# Fitting an antibody to the loops of a fungal EXPN protein

How does an antibody grip a surface where many residues have little side chain to offer? This site, on a non-catalytic module family EXPN protein from Agaricomycetes, mixed glycine- and proline-rich loops with small nonpolar patches and exposed acids. A binder had to cover the nonpolar parts while satisfying the polar groups among them.

Target sequence: MRLLVQLFALATLFTMTAAQNHTGTLFTFDPGLGACGFTNTSDQSVASVSQTFFSAFPGATENPNDNPICTHTLTITFHNTSVTAQIVDVCPGCPDFNVGLSPSAFTKFAPISQGIVNNVTWVVN

Starting antibody Fv: VH: QVQLVQSGAEVKKPGESVKVSCKASGYGFLISFLHWVRQAPGQGLEWMGWIYPASGETQYNEKFKGRVTITADKSTSTAYMELSSLRSEDTAVYYCARFRYYEAYWGQGTTVTVSS VL: DIQMTQSPSSLSASVGDRVTITCKASQNIKSWLAWYQQKPGKAPKLLISSATTLQSGVPSRFSGSGSGTDFTLTISSLQPEDFATYFCQQLNNLPFTFGQGTKVEIK

This is the structural model for those sequences.
């Protein structure tokens, strides 16, 4: 009983600690109809991930609309600023840990004309 | 509405370079990847590379790396593809394209003929 | 690189026929496949995205099926305007790659 409870608690802590920060390039993107099947606009706080990251997400299916990642948000941190956004889309051909934000969310970090921010950290919530 | 309007046909000699333009409108040019694809006569399509215009970041198909340069002019919403050291097998129609998960938009194509 | 193999390379069919074109990927591409129609002198036109999603304005006689490595484009009742070349494209990995094309001729 006590050993099984500790193994259960350790497995729970391990899964929580396995949810680690990713490091990559933040880009801004023009939302629309995305891989999750939602239609979004530039004034909504929404995010995109690489197709490799999307396809590798636990429970991912062949139908992108049914990917469990589509019910998650992600939080991007750069210096003292953090932004949380709903994951809605995929960036075809992007590096694995590049992450996108809609313009309204991206401008918390940089002007649209800059287009990217290098070395951000982010986590799926 | 999304439009990609390319420059006109080019006739070149082997060893020369060609620079094709693609003017974009109707979408956020700076914040969308723009791709270049070519099609030799009677052949399939071949992806050449992409640019993210806001940063100027590019990725190239290794087949063309060293001969292709993709650039963008932010102020005119225009992308360029330059292919150097032209050979007869570079004769093709060159397209710019915008690929999204559920959408694709193509320029009208630019015919480049390489002949001696 | 992911190789995309289409079959047949060409076919002839009559108006009203059911036409089937297949595309095989050299590795699993999930549903990251698009189908295009291309008429002579024109840019490719997107018909099907994500293996099965019919584009707005594309006639319902076009459908796509498959996932993983084996994909099919079907034209349920061929029309005269369907004379064209058809390509698949994988968007799973760079470089993006295309099938060699299938030329559909109407007799």

All structures and binding effects described here were computed, not measured. Binder residues are marked heavy or light and numbered sequentially along each chain; unmarked residues belong to the target. Each variant was built on the best design so far and compared with it.

## The heavy chain across the target's loops

The first variant combined heavy R100Q with light N92L. Heavy Arg100 had hydrogen-bonded to the backbone of Asp30, and light Asn92 had used its own backbone to bond to Gln51. Predicted affinity turned out lower. Light Leu92 kept its bond, but heavy Gln100 only grazed Asp30 and Pro92, probably lacking arginine's reach. The salt bridge from heavy Arg98 to Asp30 also disappeared.

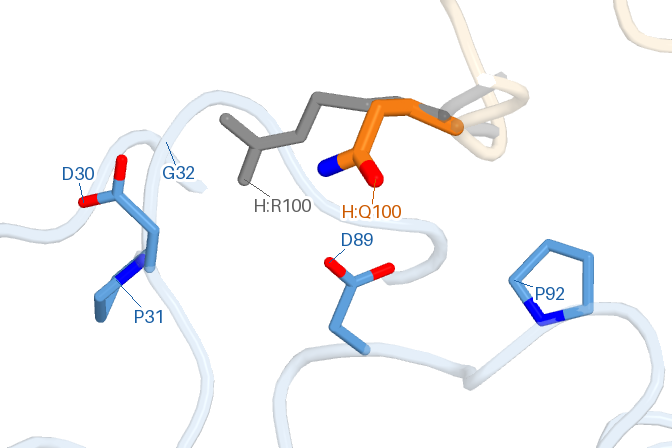
Heavy R100Q near target Asp30, Asp89 and Pro92, with the old side chain gray, the new one orange and target residues blue. Here and below, any dashes link polar atoms that lie close in one sampled model; the text counts only contacts that most of the models share.

Next came heavy F33Y/A54Y/Y101L. Heavy Phe33 had rested on Cys91 and Cys94, heavy Ala54 had skimmed Ile112 through Gly115, and heavy Tyr101 had covered Ala35 and Pro64. Carrying these changes, the binder was expected to attach less firmly. Yet the old packing persisted, heavy Tyr54 bonded to the Ile112 backbone, and heavy Leu101 reached Val90. Heavy Arg98 lost its salt bridge while heavy Arg100 gained one with Asp89, so the contacts offered no clear explanation.

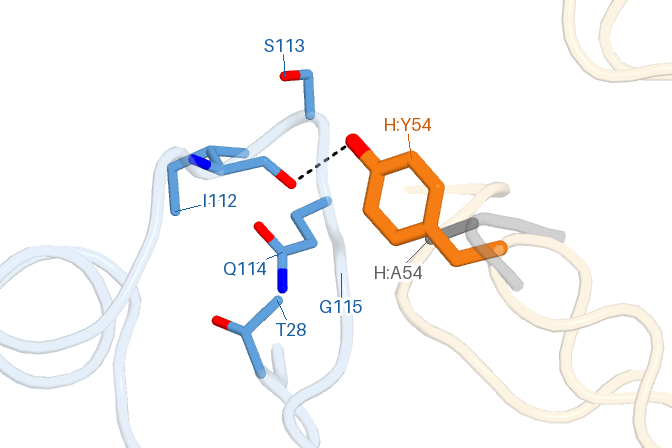
Heavy A54Y beside target Ile112, Ser113, Gln114 and Gly115.

Heavy Y102E was paired with light S31N. Heavy Tyr102 had lain along Leu33, Gly34 and Ala35 and hydrogen-bonded to Asn65, while light Ser31 bonded to the Glu62 backbone. Together, the changes impaired modelled binding. Light Asn31 preserved its bond, but heavy Glu102 retained only Leu33. A flat ring plausibly covered this loop better than a charged, flexible side chain.

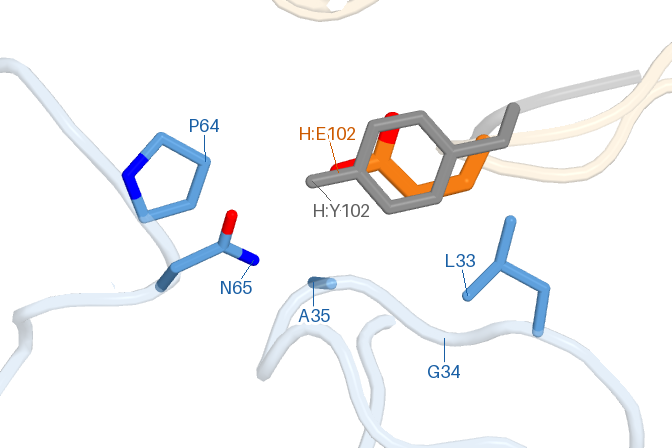
Heavy Y102E at target Leu33, Gly34, Ala35 and Asn65.

Heavy Y52R/R98K/Y102T altered that tyrosine again, along with heavy Arg98, the partner of Asp30, and heavy Tyr52, which had bonded to the backbones of Thr28 and Gly115 and leaned on Gly115 and Ile116. The predicted effect was a large reduction in binding. No reliable bound arrangement emerged, so new contacts could not be read. Losing both aromatic rings at once was a possible cause.

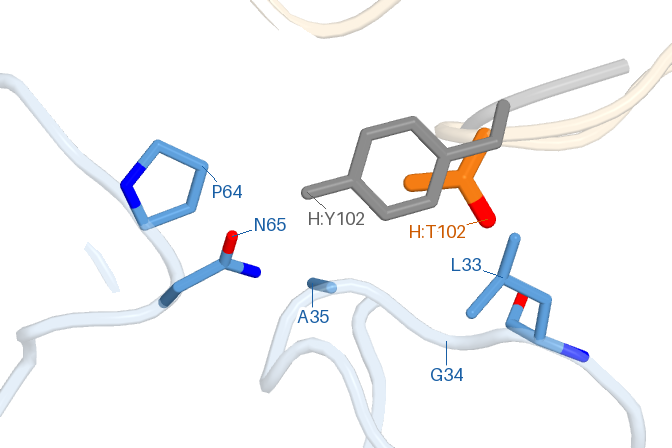
Heavy Y102T with target Leu33, Gly34, Ala35 and Asn65.

## The stretch from Thr28 to Asp30

Heavy I31L replaced an isoleucine that nestled against Thr28, Phe29 and Asp30. With it in place, the target was predicted to be engaged less well. Leucine lost Phe29, and the salt bridge from heavy Arg98 to Asp30 again gave way to one from heavy Arg100 to Asp89. Since the two side chains are isomers, the position of the branch probably mattered.

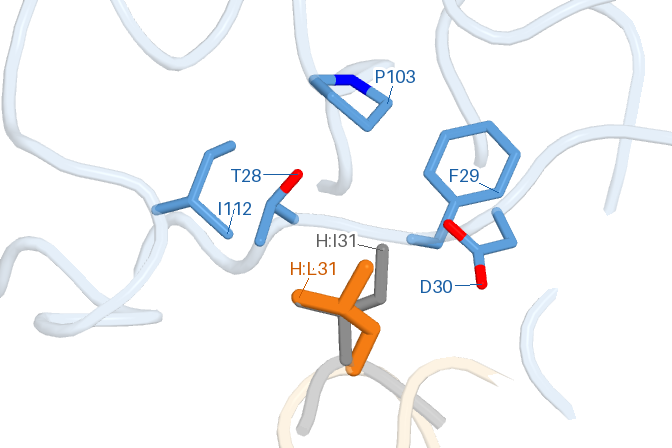
Heavy I31L against target Thr28, Phe29 and Asp30.

Heavy I31F revisited that position alongside light K30Y, which replaced a lysine lying against Glu62. Computed affinity came out lower. Heavy Phe31 touched Thr28 and Ile112 but left Phe29 and Asp30, the heavy Arg98 salt bridge broke, and light Tyr30 settled on target Ser55. Like leucine, the ring seemed unable to reproduce isoleucine's fit.

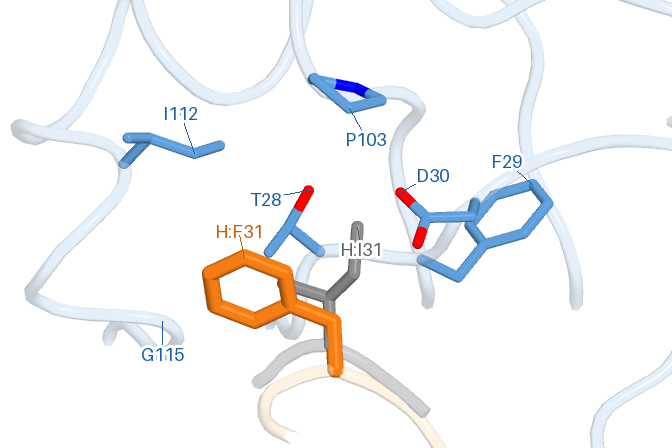
Heavy I31F among target Thr28, Phe29, Asp30 and Ile112.

## The light chain from Gln51 to Gly93

Light K30Y was then tried alone, again removing the lysine beside Glu62. The binder was now expected to attach more firmly, and this became the best design so far. Light Tyr30 lay on target Ser55, while heavy-chain contacts appeared at Phe27, Val90 and Gly93. A rigid ring on this helix may have been worth more than a mobile lysine near an acid. The comparison also singled out heavy I31F as the liability in the preceding pair.

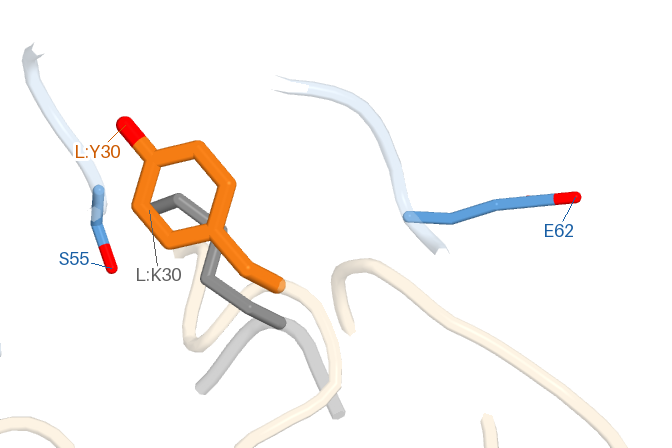
Light K30Y near target Ser55 and Glu62.

Light F96L changed a ring that sat on Pro92 and Gly93. When introduced, it weakened predicted binding. Leucine made no lasting contact, and a bond from heavy Trp50 to the Gly93 backbone vanished. Proline and glycine present a surface suited to an aromatic face, which the shorter leucine apparently could not reach.

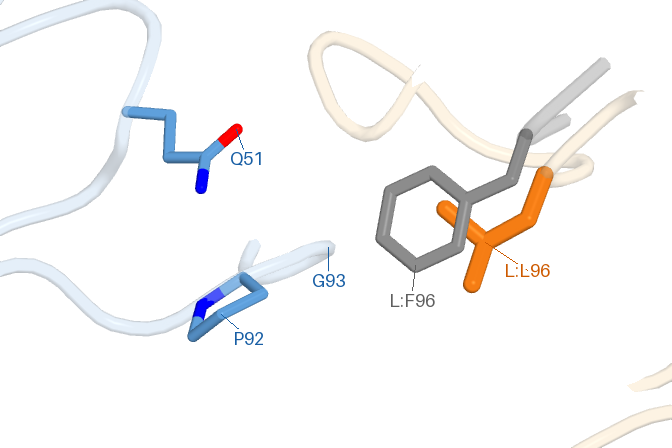
Light F96L beside target Pro92 and Gly93.

Heavy S55A joined light L91H/N92L. Heavy Ser55 had touched Ile116, and both light residues had bonded to Gln51 through their backbones. The computed effect was an improvement, and all three changes were carried forward. Heavy Ala55 stayed on Ile116. Light His91 added a side-chain hydrogen bond to Gln51, light Leu92 traded its bond for packing there, and light Trp32 bonded to the glutamine's backbone. Enclosing Gln51 more fully was a likely benefit, though no change was tested alone.

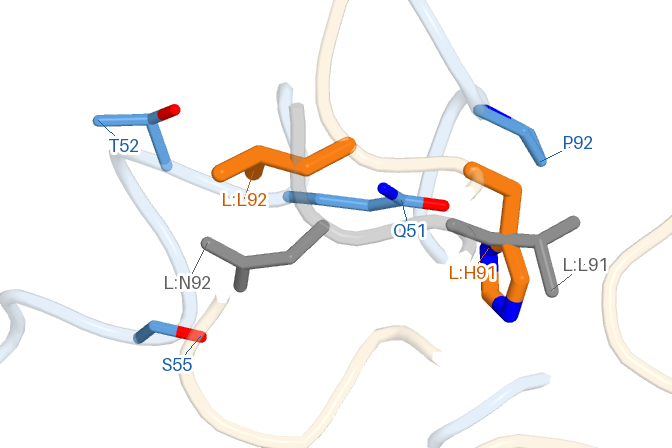
Light L91H/N92L around target Gln51, with Thr52, Ser55 and Pro92.

## Both chains around Gly34, Gln51 and Gly115

Heavy Y102R came with light Y30K/L92D. The outgoing residues had contacted Leu33, Gly34 and Asn65 (heavy Tyr102), target Ser55 (light Tyr30) and Gln51 (light Leu92). This variant was predicted to engage the target less well. Heavy Arg102 kept Leu33 and Asn65 and bonded to the Gly34 backbone, but light Lys30 and light Asp92 hardly met their partners. Replacing packing surfaces with charges probably loosened the hold on the helix.

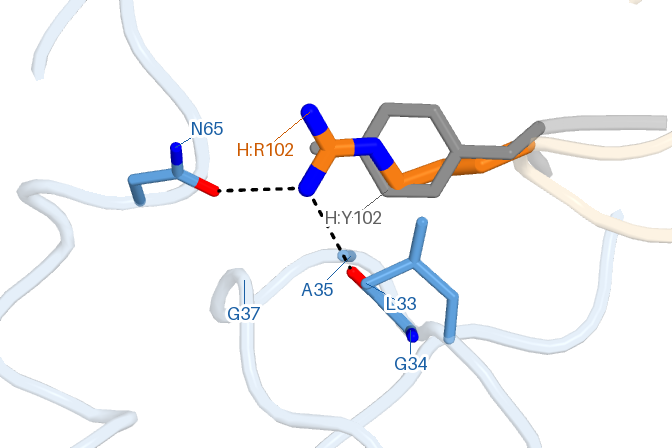
Heavy Y102R near target Leu33, Gly34 and Asn65.

Heavy A54S/R100V with light F96Y changed the alanine skimming Ile112 through Gly115, the arginine bonded to the Asp30 backbone, and the ring on Pro92 and Gly93. Modelled affinity turned out lower. Heavy Ser54 remained marginal, heavy Val100 made no stable contact, and light Tyr96 exchanged packing for a bond to the Pro92 backbone. Either the lost arginine or the lost packing could have been responsible.

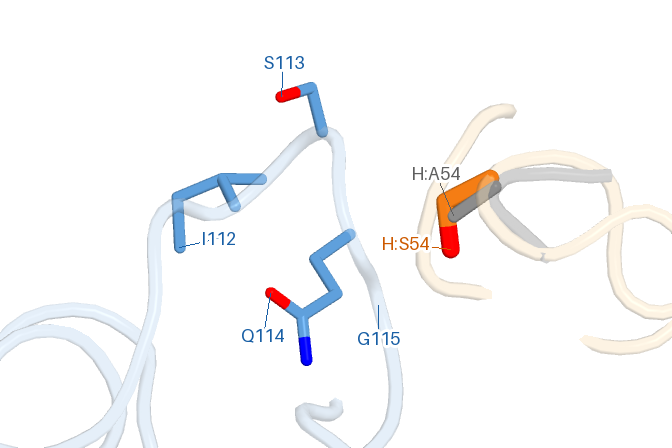
Heavy A54S alongside target Ile112, Ser113, Gln114 and Gly115.

Heavy A54W enlarged the same alanine, while light W32H replaced a tryptophan that spanned Gln51, Phe54, Pro64 and Val90 and bonded to Gln51 and target Ser55. The binder was expected to attach far less firmly. Heavy Trp54 gained packing and hydrogen bonds along its stretch. Light His32 still bonded to Gln51 and target Ser55 but abandoned Phe54, Pro64 and Val90. Uncovering that nonpolar patch likely outweighed the gains, although the bulk of heavy Trp54 might also have hurt.

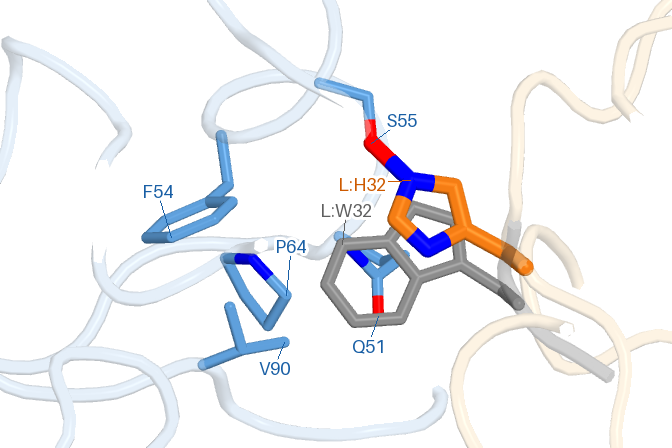
Light W32H amid target Gln51, Phe54, Ser55, Pro64 and Val90.

## Ala35, Val90 and the surrounding rim

Heavy G28N/Y101H replaced a glycine whose backbone bonded to Asp30 and the tyrosine on Ala35 and Pro64. The pair improved predicted binding and was kept. Heavy Asn28 rested against Asp30 without the former bond, and heavy His101 touched Ala35 and Val90. The smaller ring may have fitted more comfortably, but the contacts did not clearly explain the gain or assign it to either change.

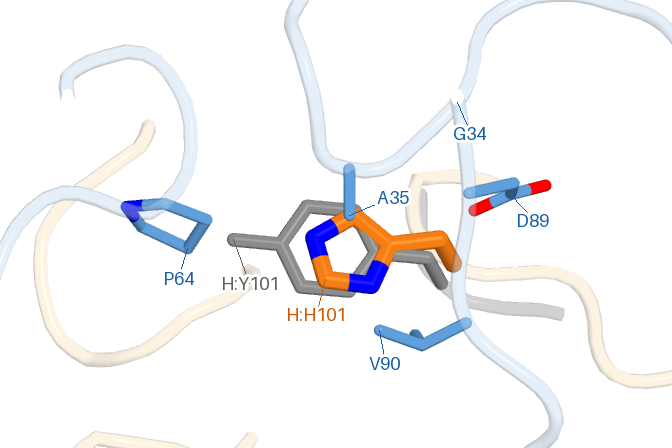
Heavy Y101H near target Ala35, Pro64 and Val90.

Light S31G removed the serine that bonded to the Glu62 backbone. Its computed effect was roughly neutral, and it was not retained. Glycine made no persistent contact, suggesting that this bond contributed little, as often happens where water can substitute.

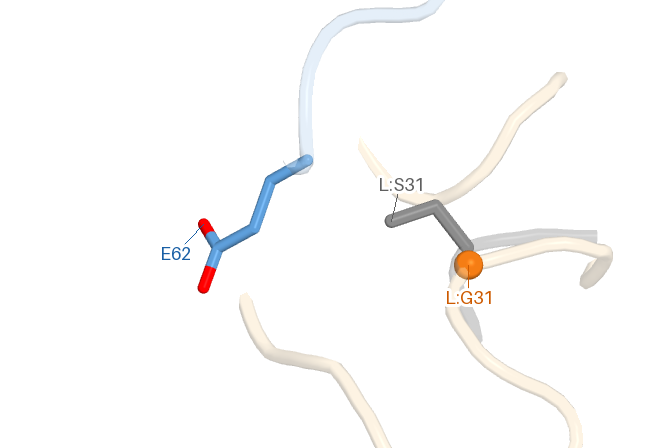
Light S31G beside target Glu62.

Heavy Y52R/Y102Q and light F96L removed the rings on Gly115 and Ile116, on Leu33 and Gly34, and on Pro92 and Gly93, respectively. Predicted engagement was far worse. Heavy Arg52 shifted to Phe27 and lost the bonds to Thr28 and Gly115. Heavy Gln102 kept Leu33 and bonded to Gly34 but released Asn65, and light Leu96 again fell short. Losses at separate anchors probably added up.

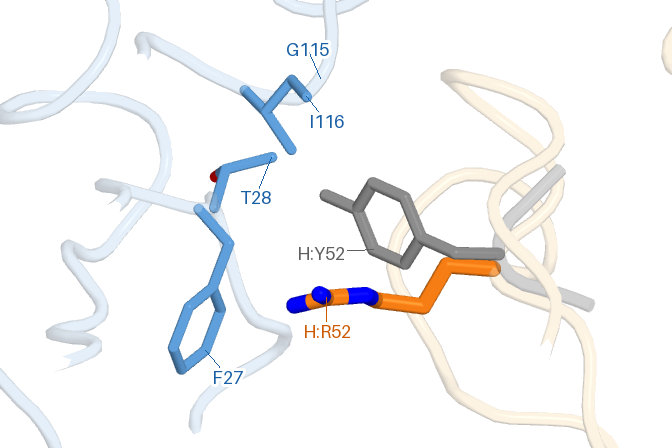
Heavy Y52R near target Phe27, Thr28, Gly115 and Ile116.

Heavy H101F, replacing the histidine on Ala35 and Val90, was combined with light F96L, replacing the ring on Pro92 and Gly93. Predicted affinity came out lower. Heavy Phe101 added Pro64 as light Trp32 lost it, and light Leu96 remained out of contact. Because light F96L had been unfavorable alone, heavy Phe101 could not be judged separately.

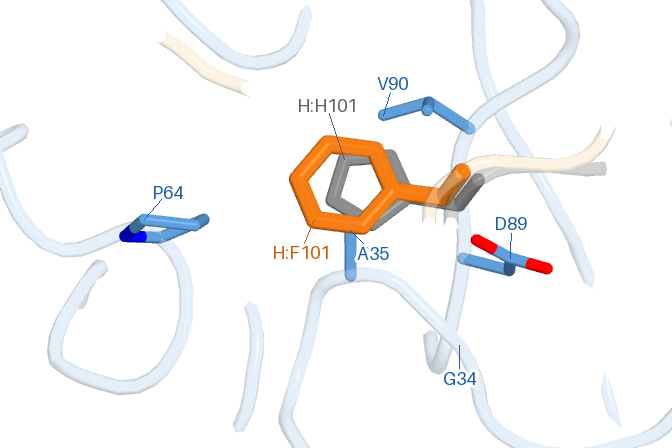
Heavy H101F among target Ala35, Pro64 and Val90.

## What this target wants

The best design overall carried heavy G28N/S55A/Y101H and light K30Y/L91H/N92L. It was predicted to bind far better than the start, with a confidently modelled interface.

Final antibody Fv: VH: QVQLVQSGAEVKKPGESVKVSCKASGYNFLISFLHWVRQAPGQGLEWMGWIYPAAGETQYNEKFKGRVTITADKSTSTAYMELSSLRSEDTAVYYCARFRHYEAYWGQGTTVTVSS VL: DIQMTQSPSSLSASVGDRVTITCKASQNIYSWLAWYQQKPGKAPKLLISSATTLQSGVPSRFSGSGSGTDFTLTISSLQPEDFATYFCQQHLNLPFTFGQGTKVEIK

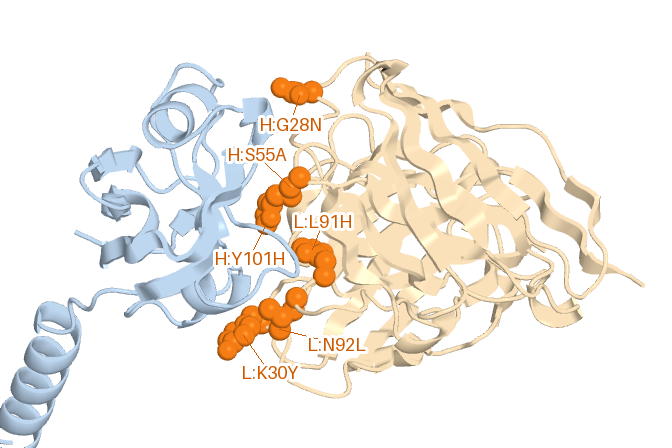
The final complex, with the target pale blue, the binder pale orange and side chains that differ from the start as orange spheres.

The predictions favored aromatic faces on shallow surfaces: light Tyr30 on target Ser55 and light Phe96 on Pro92 and Gly93. They also preferred the branching of heavy Ile31 against Thr28 through Asp30. These preferences were tested by single changes.

Combined changes pointed to light Trp32 over Phe54, Pro64 and Val90, and to heavy Tyr52 and heavy Tyr102, which both packed and hydrogen-bonded. They also favored the long heavy Arg100 reaching the Asp30 backbone, a hydrogen-bonding light His91 and nonpolar light Leu92 around Gln51, and heavy Asn28 together with the compact heavy His101.

The predictions argued against shrinking the aromatic anchors, replacing them with charged side chains, or expecting new contacts at heavy position 54 to offset losses elsewhere. Some polar contacts appeared dispensable: the light Ser31 bond could go, and the final design lacked the heavy Arg98 salt bridge. Overall, the modelled site rewarded close coverage of its loops and helix more consistently than additional hydrogen bonds.